Scientist: The surface our minibinder covers mixes aromatic and charged side chains from the helices, strands and loops of a bacterial N-acetyltransferase domain-containing protein.

The target sequence is: MQLVYPSEEYRLAFERFYDDFVNHDKENASYYEGGKKNFDRYIQSLIDESNGVNLPEGYVPCHHYWLVDSSQEILGVIRIRHNINTPFLSHEAGHIGYDIAPRFRGQGYGKAMLKLALPKACQLGIATALITADEDNIASRTVIEHNGGQLDKIVQGKVFQYPIARYWVDCCC

The 66-residue binder starts as: SEEKKEAALYLIEIVQVAFERGRIPRSTAEKLRERLLEAYRSPSDDHEEFLSFVFKFLAKGLKSNN

The predicted pose of the binder on its target:
């Protein structure tokens, strides 16, 4: 089980990953729809984000990784913003966002994926990552806490009008 | 005018994160981003009403179901 850069070799695995969301978590499927419509262009867009080129206005550079197993299944995805230098990112969004494919949830893969990602964050110059989750998102909070996340505070979101748990996670540089 | 440009960029960031978290569909995110970029490039009084609408829309429709 390893983190890889998104690449062409995972085309069929990505189709299965996307279908899993469509069938079991439709609300989150739309984020991945671009990869279904044009996989080659989607891969290039993720590489571009990692390199800080061709960024849409308002975006910060962001590295993307896929958690893959020995069967070439995509178990999850994780992204690391290179910085959080805006009020919204530093208050509510944080450095790291991730998701586990619905069929693979509840099996410890989120914990393993975040553990593998922390050295990647360190390589990007992030010594302590801000990671946020909805207060009631117990699964996400468990992943963060398992990786040594220290609760900073629960805040009422200024935009997302619900409580947000803010965590600082040491990337062990 | 610079404050209005910064407000538009702020909302573009929020739209992106809302999309990342599955809170709005891709078509909605693309339409909002396009209109917000217009407001960023050429701020006007019409855009202030649009910016207020986007903020209220995102606040109302952004409750996570996970």
């Amino acid at each position: 089980m390893q983190l890889v850069y998104p690449s062409e070799e995972y085309r069929l695995a990505f189709e299965r990953f996307y279908d899993d969301f469509v069938n079991h978590d439709k609300e989150n499927a739309s984020y991945y729809e671009g990869g279904k419509k044009n996989f080659d262009r989607y891969i290039q867009s993720l590489i571009d984000e990692s390199n800080g080129v061709n960024l849409p206005e308002g975006y910060v550079p962001c590295h993307h990784y896929w958690l893959v197993d020995s069967s070439q299944e995509i178990l999850g995805v994780i992204r690391i913003r290179h910085n959080i230098n805006t009020p919204f990112l530093s208050h509510e969004a944080g450095h790291i966002g991730y998701d586990i494919a619905p069929r693979f949830r509840g099996q410890g893969y989120g914990k393993a994926m975040l553990k593998l990602a922390l050295p990647k964050a360190c390589q990007l110059g992030i010594a302590t990552a801000l990671i946020t989750a909805d207060e009631d998102n117990i699964a996400s909070r468990t992943v963060i806490e398992h990786n040594g996340g220290q609760l900073d505070k629960i805040v009422q979101g200024k935009v997302f009008q619900y409580p947000i748990a803010r965590y600082w996670v040491d990337c062990c540089c | 005018s610079e404050e209005k440009k910064e407000a538009a960029l702020y909302l573009i960031e929020i739209v992106q994160v809302a999309f990342e978290r599955g809170r709005i569909p891709r078509s909605t995110a693309e339409k909002l981003r396009e209109r917000l970029l217009e407001a960023y490039r050429s701020p006007s009084d019409d855009h202030e009403e649009f910016l207020s609408f986007v903020f209220k829309f995102l606040a109302k429709g952004l409750k996570s179901n996970n």

Colleague: All the structures and binding effects we discuss are computed, and none is measured. In the starting model, the binder's first helix makes most of the contacts.

Scientist: Can a candidate changing the binder's arginine 23 to methionine out-bind the starting design?

Colleague: No, it is predicted to fall far short. Arg23, in the loop after the first helix, forms a salt bridge with target Asp134, rests against target Phe160 and Tyr162, and hydrogen-bonds to that tyrosine. Methionine lacks the charge and hydrogen-bond donors, which may matter in this sequence, but the candidate has no reliable binding geometry to inspect.

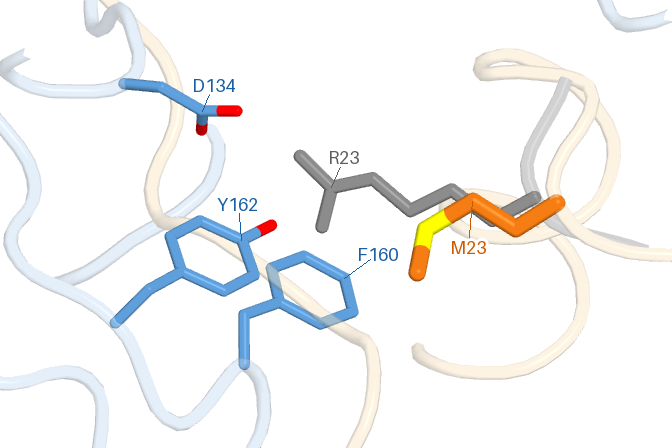
Arginine 23 to methionine is overlaid on the earlier pose, with the old side chain gray, the new one orange, and target Asp134, Phe160 and Tyr162 blue. Dashes in these pictures mark polar contacts in a single prediction; the text counts only contacts that most of the models share.

Scientist: How do arginine 21 to phenylalanine and asparagine 66 to histidine alter the interaction?

Colleague: The predicted interaction is greatly diminished. Arg21, on the first helix, hydrogen-bonds to target Thr132 and the backbone of target Ala93, which a phenyl ring cannot do. The binder's terminal Asn66 only grazes the surface. I suspect position 21, though neither mutation is isolated and the candidate's placement is uncertain.

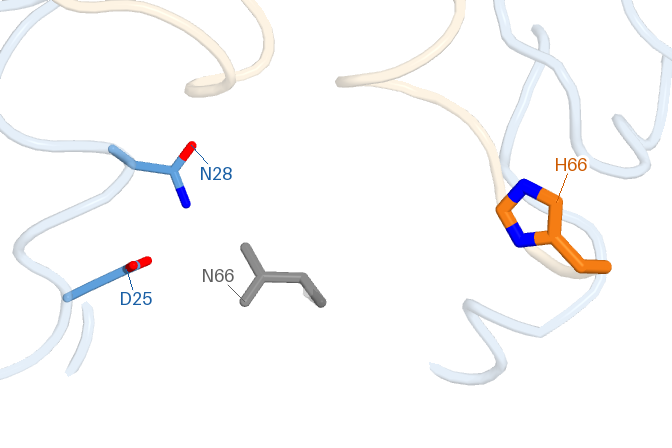
Asparagine 66 to histidine is overlaid on the earlier pose near target Asp25 and Asn28.

Scientist: What happens with glutamate 20 to aspartate plus arginine 23 to glutamate?

Colleague: Modelled binding gets much weaker, with no dependable pose. The first helix's Glu20 lies against target Tyr31 and pairs with target Arg79 and Arg81. Aspartate may be too short for those bridges, while glutamate at 23 could repel target Asp134.

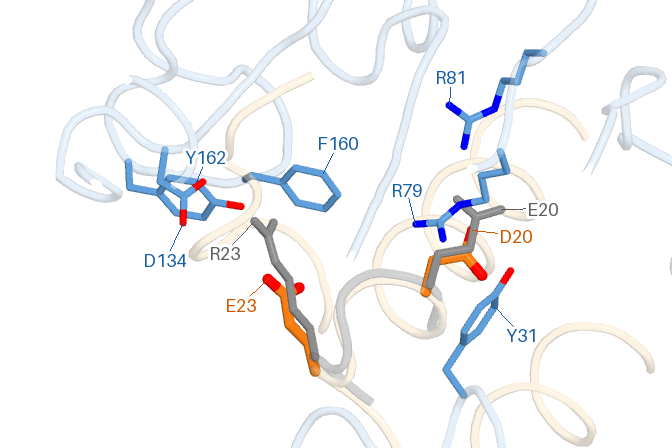
Glutamate 20 to aspartate and arginine 23 to glutamate are overlaid on the earlier pose near target Arg79, Arg81 and Asp134.

Scientist: Would you keep or drop leucine 9 to arginine with isoleucine 24 to glutamate?

Colleague: Drop it; predicted binding suffers badly. Leu9 on the first helix touches target Glu57, and the binder's loop residue Ile24 skims target Ser30. Both hydrophobic side chains become charged and the docking turns uncertain, but such modest contacts don't explain the loss.

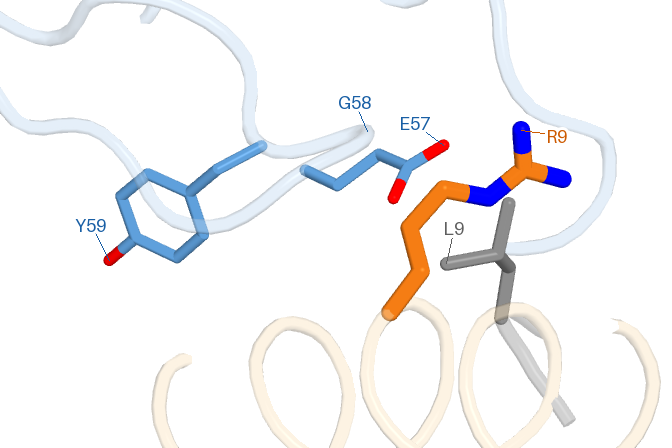
Leucine 9 to arginine appears beside target Glu57, Gly58 and Tyr59.

Scientist: Can glutamate 13 to glutamine beat the starting design?

Colleague: Yes, it is predicted to. This first-helix position keeps its hydrogen bond to target Thr86 and its packing against target Thr86, Phe88 and Leu89, and adds a hydrogen bond to the backbone of target Gly58. An amide can donate hydrogen bonds where a carboxylate cannot, which plausibly explains the gain. This becomes the parent sequence for further mutations.

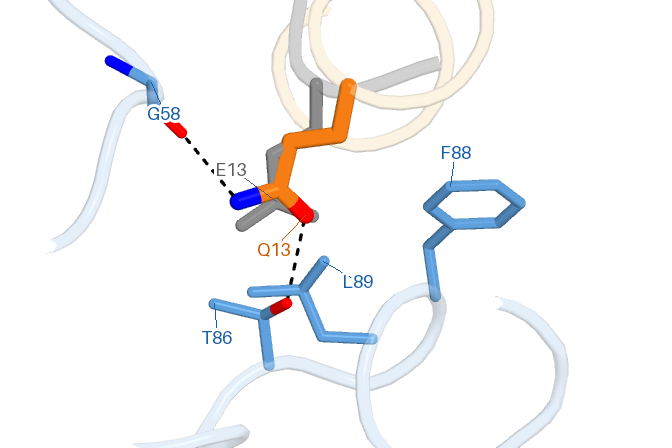
Glutamate 13 to glutamine appears among target Gly58, Thr86, Phe88 and Leu89.

Scientist: Tell me how arginine 26 to serine with alanine 59 to leucine affects the interaction.

Colleague: It is diminished in the model. Arg26, on the second helix, hydrogen-bonds through its backbone to target Ser30, though it sits near the like-charged target Lys37. Serine removes that charge but hardly reaches the surface. On the third helix, Leu59 keeps alanine's contact with target Val159 and adds target Gln161. Either mutation could be responsible.

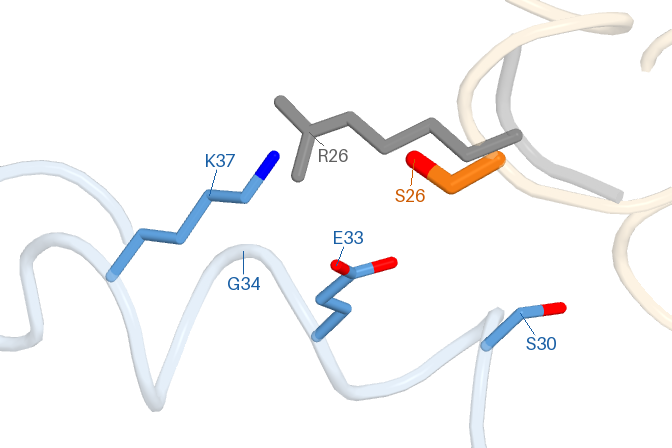
Arginine 26 to serine is shown with target Ser30, Glu33, Gly34 and Lys37.

Scientist: What if we go with arginine 23 to histidine and proline 25 to tyrosine?

Colleague: Computed binding gets far weaker. In the binder's loop, His23 loses the bridge to target Asp134 and finds no lasting partner, while Tyr25 leans on target Ser30, which proline only brushed. The lost bridge may contribute here, as may losing proline's backbone rigidity.

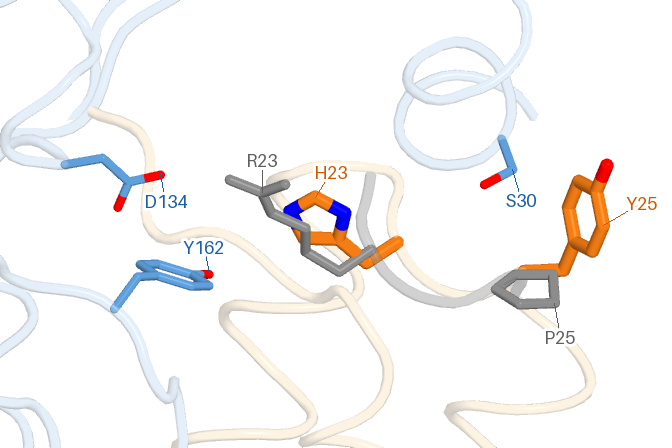
Arginine 23 to histidine and proline 25 to tyrosine appear with target Ser30, Asp134 and Tyr162.

Scientist: Do we keep or drop phenylalanine 19 to tryptophan with leucine 58 to valine?

Colleague: Drop it; binding is expected to suffer. Phe19 on the first helix covers target Ser30 and Tyr31, whereas tryptophan retains only the tyrosine. On the third helix, valine loses Leu58's faint contact with target Val159 and Phe160. The larger ring may fit less well, but the effects aren't separable.

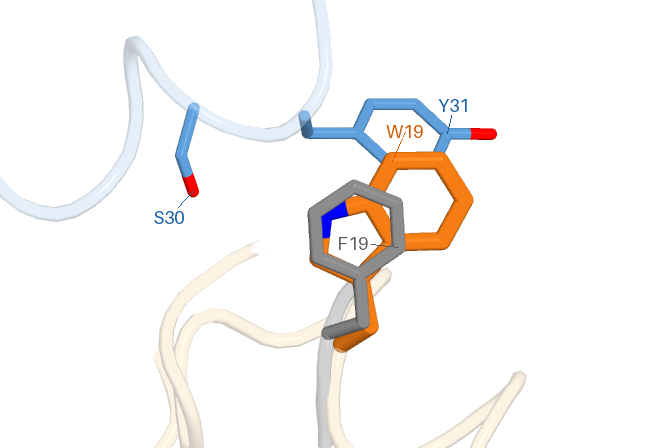
Phenylalanine 19 to tryptophan is shown beside target Ser30 and Tyr31.

Scientist: Can tyrosine 10 to leucine with phenylalanine 19 to leucine out-bind the parent sequence?

Colleague: No, the prediction is a tie, so the parent stays. Tyr10 on the first helix lies against target Pro87 and Phe88 and hydrogen-bonds to target Glu92; leucine merely grazes that phenylalanine. Binder Leu19 still covers target Ser30 and Tyr31, suggesting that a ring is unnecessary there.

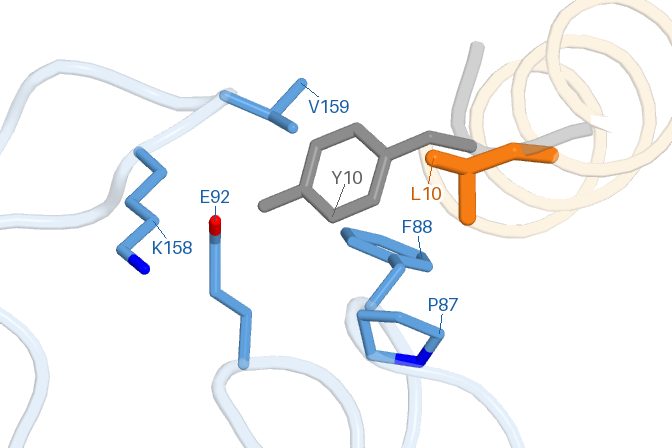
Tyrosine 10 to leucine appears near target Pro87, Phe88 and Glu92.

Scientist: How do tyrosine 10 to valine and glutamine 13 to tyrosine change the interaction?

Colleague: It is predicted to be sharply diminished, and the binder cannot be placed with confidence. Tyrosine may be too bulky where binder Gln13 links target Gly58 and Thr86. Valine, meanwhile, cannot make Tyr10's hydrogen bond and generally suits helices poorly.

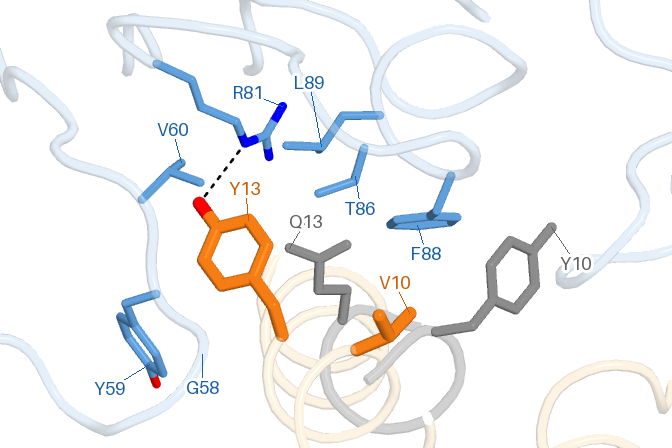
Glutamine 13 to tyrosine and tyrosine 10 to valine appear with target Gly58, Thr86, Phe88 and Leu89.

Scientist: What happens to binding with phenylalanine 19 to lysine?

Colleague: It gets much weaker in the prediction, leaving no trustworthy pose. Since phenylalanine and leucine both sit against target Ser30 and Tyr31, I infer that this patch prefers a hydrophobic partner to a positive charge.

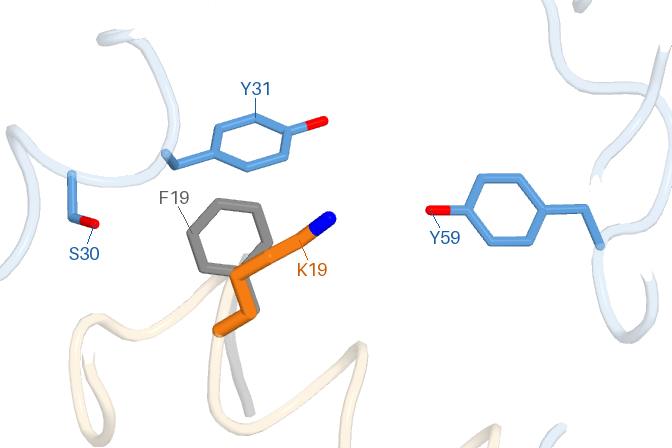
Phenylalanine 19 to lysine is overlaid on the earlier pose near target Ser30, Tyr31 and Tyr59.

Scientist: Would you keep or drop tyrosine 10 to leucine with leucine 62 to lysine?

Colleague: Keep it; predicted binding improves, and both mutations join the parent sequence. In the binder's tail, Leu62 has no stable contact, but lysine forms a salt bridge with target Glu27. Binder Leu10 again gives up tyrosine's hydrogen bond and only brushes target Phe88. The new charge pair is a plausible contributor, though it isn't tested alone.

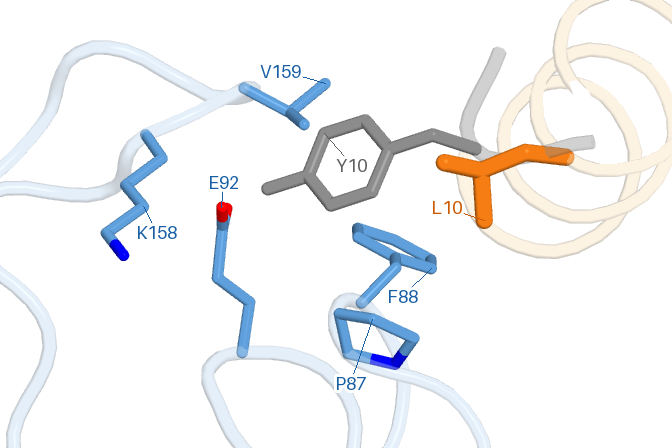
Tyrosine 10 to leucine is shown with target Phe88, Glu92, Lys158 and Val159.

Scientist: Can isoleucine 14 to alanine with glutamine 16 to aspartate out-bind that parent?

Colleague: No, it falls far short in the model. Both lie on the first helix. Ala14 keeps isoleucine's partners, target Phe88, Val159 and Phe160. Asp16 still hydrogen-bonds to target Tyr59 but loses glutamine's packing against it. A shorter, charged side chain may suit that ring poorly, although this pair cannot establish it.

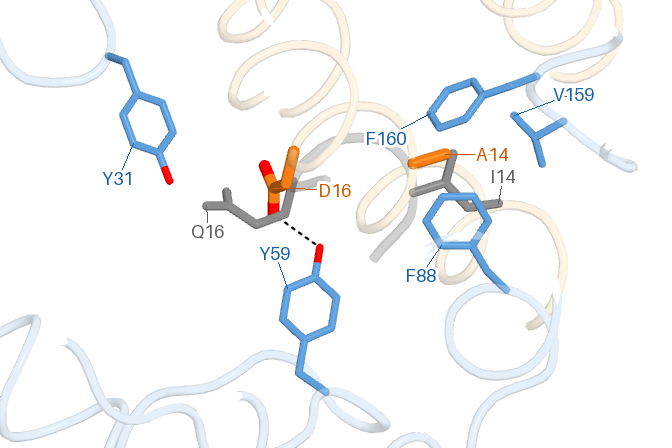
Isoleucine 14 to alanine and glutamine 16 to aspartate appear with target Tyr59, Phe88, Val159 and Phe160.

Scientist: How does phenylalanine 19 to leucine with serine 44 to aspartate alter the interaction?

Colleague: The computed interaction is enhanced, so both carry forward. Binder Leu19 preserves the contacts with target Ser30 and Tyr31, while loop position 44 has no consistent partner before or after. Binder Arg26 gains hydrogen bonds to the backbones of those two target residues, although Lys62 loses its bridge. Perhaps the smaller leucine lets Arg26 settle closer, but Asp44 could also help indirectly.

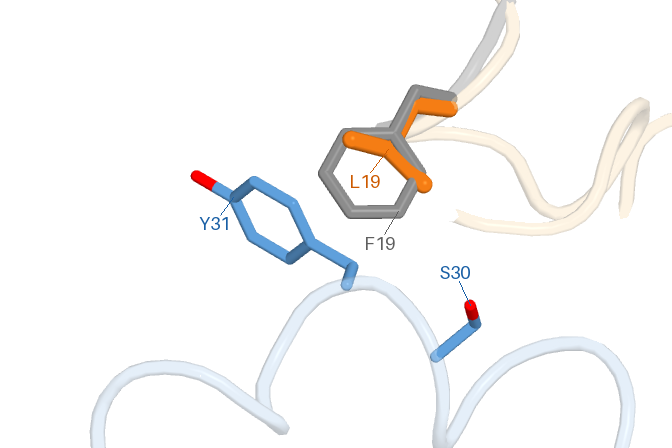
Phenylalanine 19 to leucine is shown against target Ser30 and Tyr31.

Scientist: What happens if we go with isoleucine 14 to alanine and proline 25 to lysine?

Colleague: Predicted binding improves, and both enter the parent sequence. Binder Ala14 retains target Phe88, Val159 and Phe160, and Lys25, like proline, just skims target Ser30. Binder Leu10 now packs against target Phe88, and binder Leu58 against target Val159, so alanine may make room for its neighbours. Neither mutation earns sole credit, but the earlier loss involving Ala14 now points more toward Asp16.

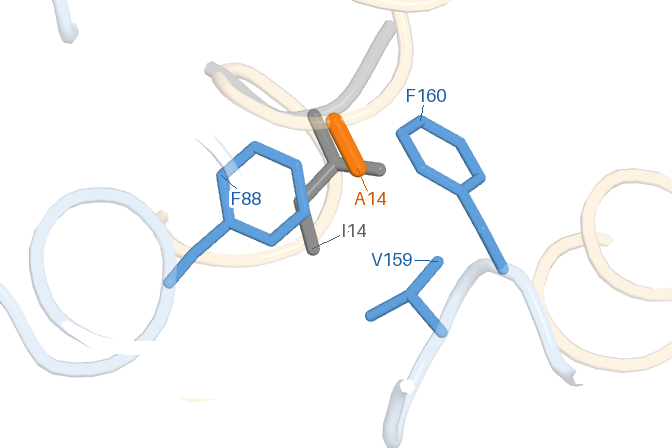
Isoleucine 14 to alanine appears among target Phe88, Val159 and Phe160.

Scientist: Would you keep or drop arginine 23 to alanine?

Colleague: Either way; modelled binding hardly shifts, and the parent keeps arginine. Alanine gives up the contacts with target Asp134, Phe160 and Tyr162, while binder Arg41 gains a salt bridge to target Glu57. The contacts don't readily explain the contrast with methionine. This parent may depend less on Arg23, or alanine may be easier to accommodate.

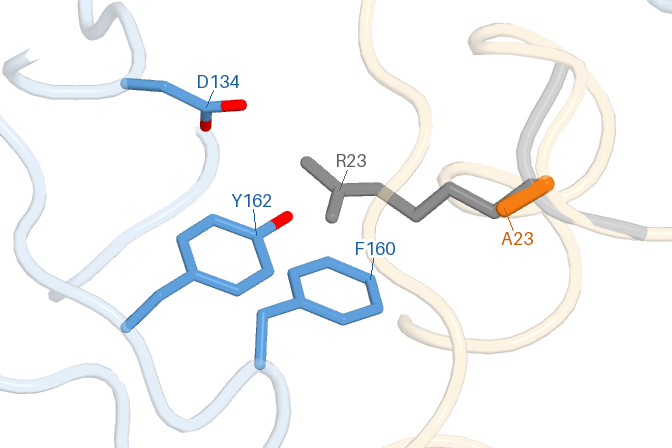
Arginine 23 to alanine is shown with target Asp134, Phe160 and Tyr162.

Scientist: Can leucine 37 to lysine out-bind the parent sequence?

Colleague: No, it is predicted to tie, so leucine stays. Either side chain on the second helix rests against target Glu57, and lysine forms no salt bridge. Binder Arg41 gains one with that glutamate while binder Arg33 and Tyr40 lose hydrogen bonds to it, so the changes may cancel.

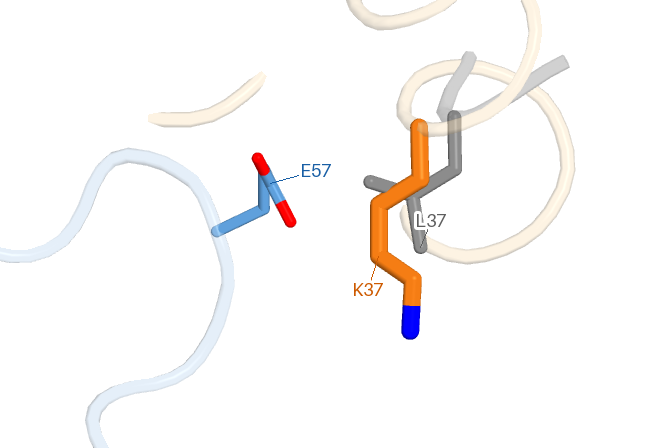
Leucine 37 to lysine appears beside target Glu57.

Scientist: Which design is best overall?

Colleague: The current parent, carrying Leu10, Gln13, Ala14, Leu19, Lys25, Asp44 and Lys62. It is predicted to bind far better than the start, with a confidently modelled interface that includes the bridge from Lys62 to target Glu27.

Its sequence is: SEEKKEAALLLIQAVQVALERGRIKRSTAEKLRERLLEAYRSPDDDHEEFLSFVFKFLAKGKKSNN

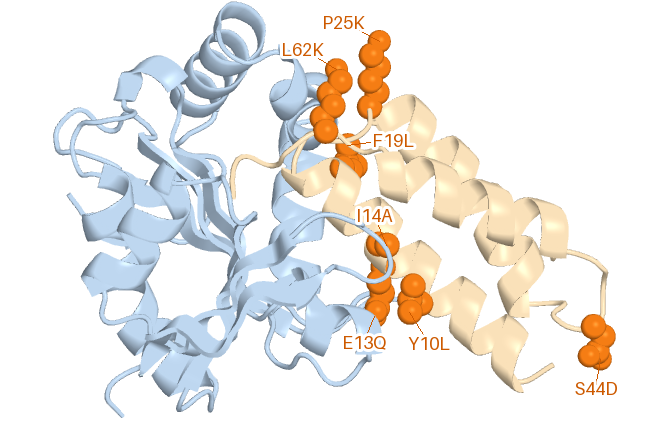
The final complex shows the target in pale blue and the binder in pale orange, with side chains that differ from the start as orange spheres.

Scientist: So what does this target want from a binder?

Colleague: The predictions favor a first helix combining compact hydrophobic side chains with well-placed polar ones. Leu10, Ala14, Val17 and Ala18 cover the target's Phe88, Val159 and Phe160 patch, and Leu19 meets target Tyr31. Glutamine at 13 links target Gly58 and Thr86, the only gain traced to a single mutation. Gln16 engages target Tyr59, Glu20 pairs with target Arg79 and Arg81, and Arg21 bonds to target Ala93 and Thr132. Binder Arg26, Tyr40 and Lys62 add surrounding contacts.

They disfavor lysine at 19 and methionine at 23, although alanine at 23 is tolerated in the final background. Less certainly, because these mutations come in pairs, they argue against aspartate at 16 or 20 and aromatic rings at 13 or 21.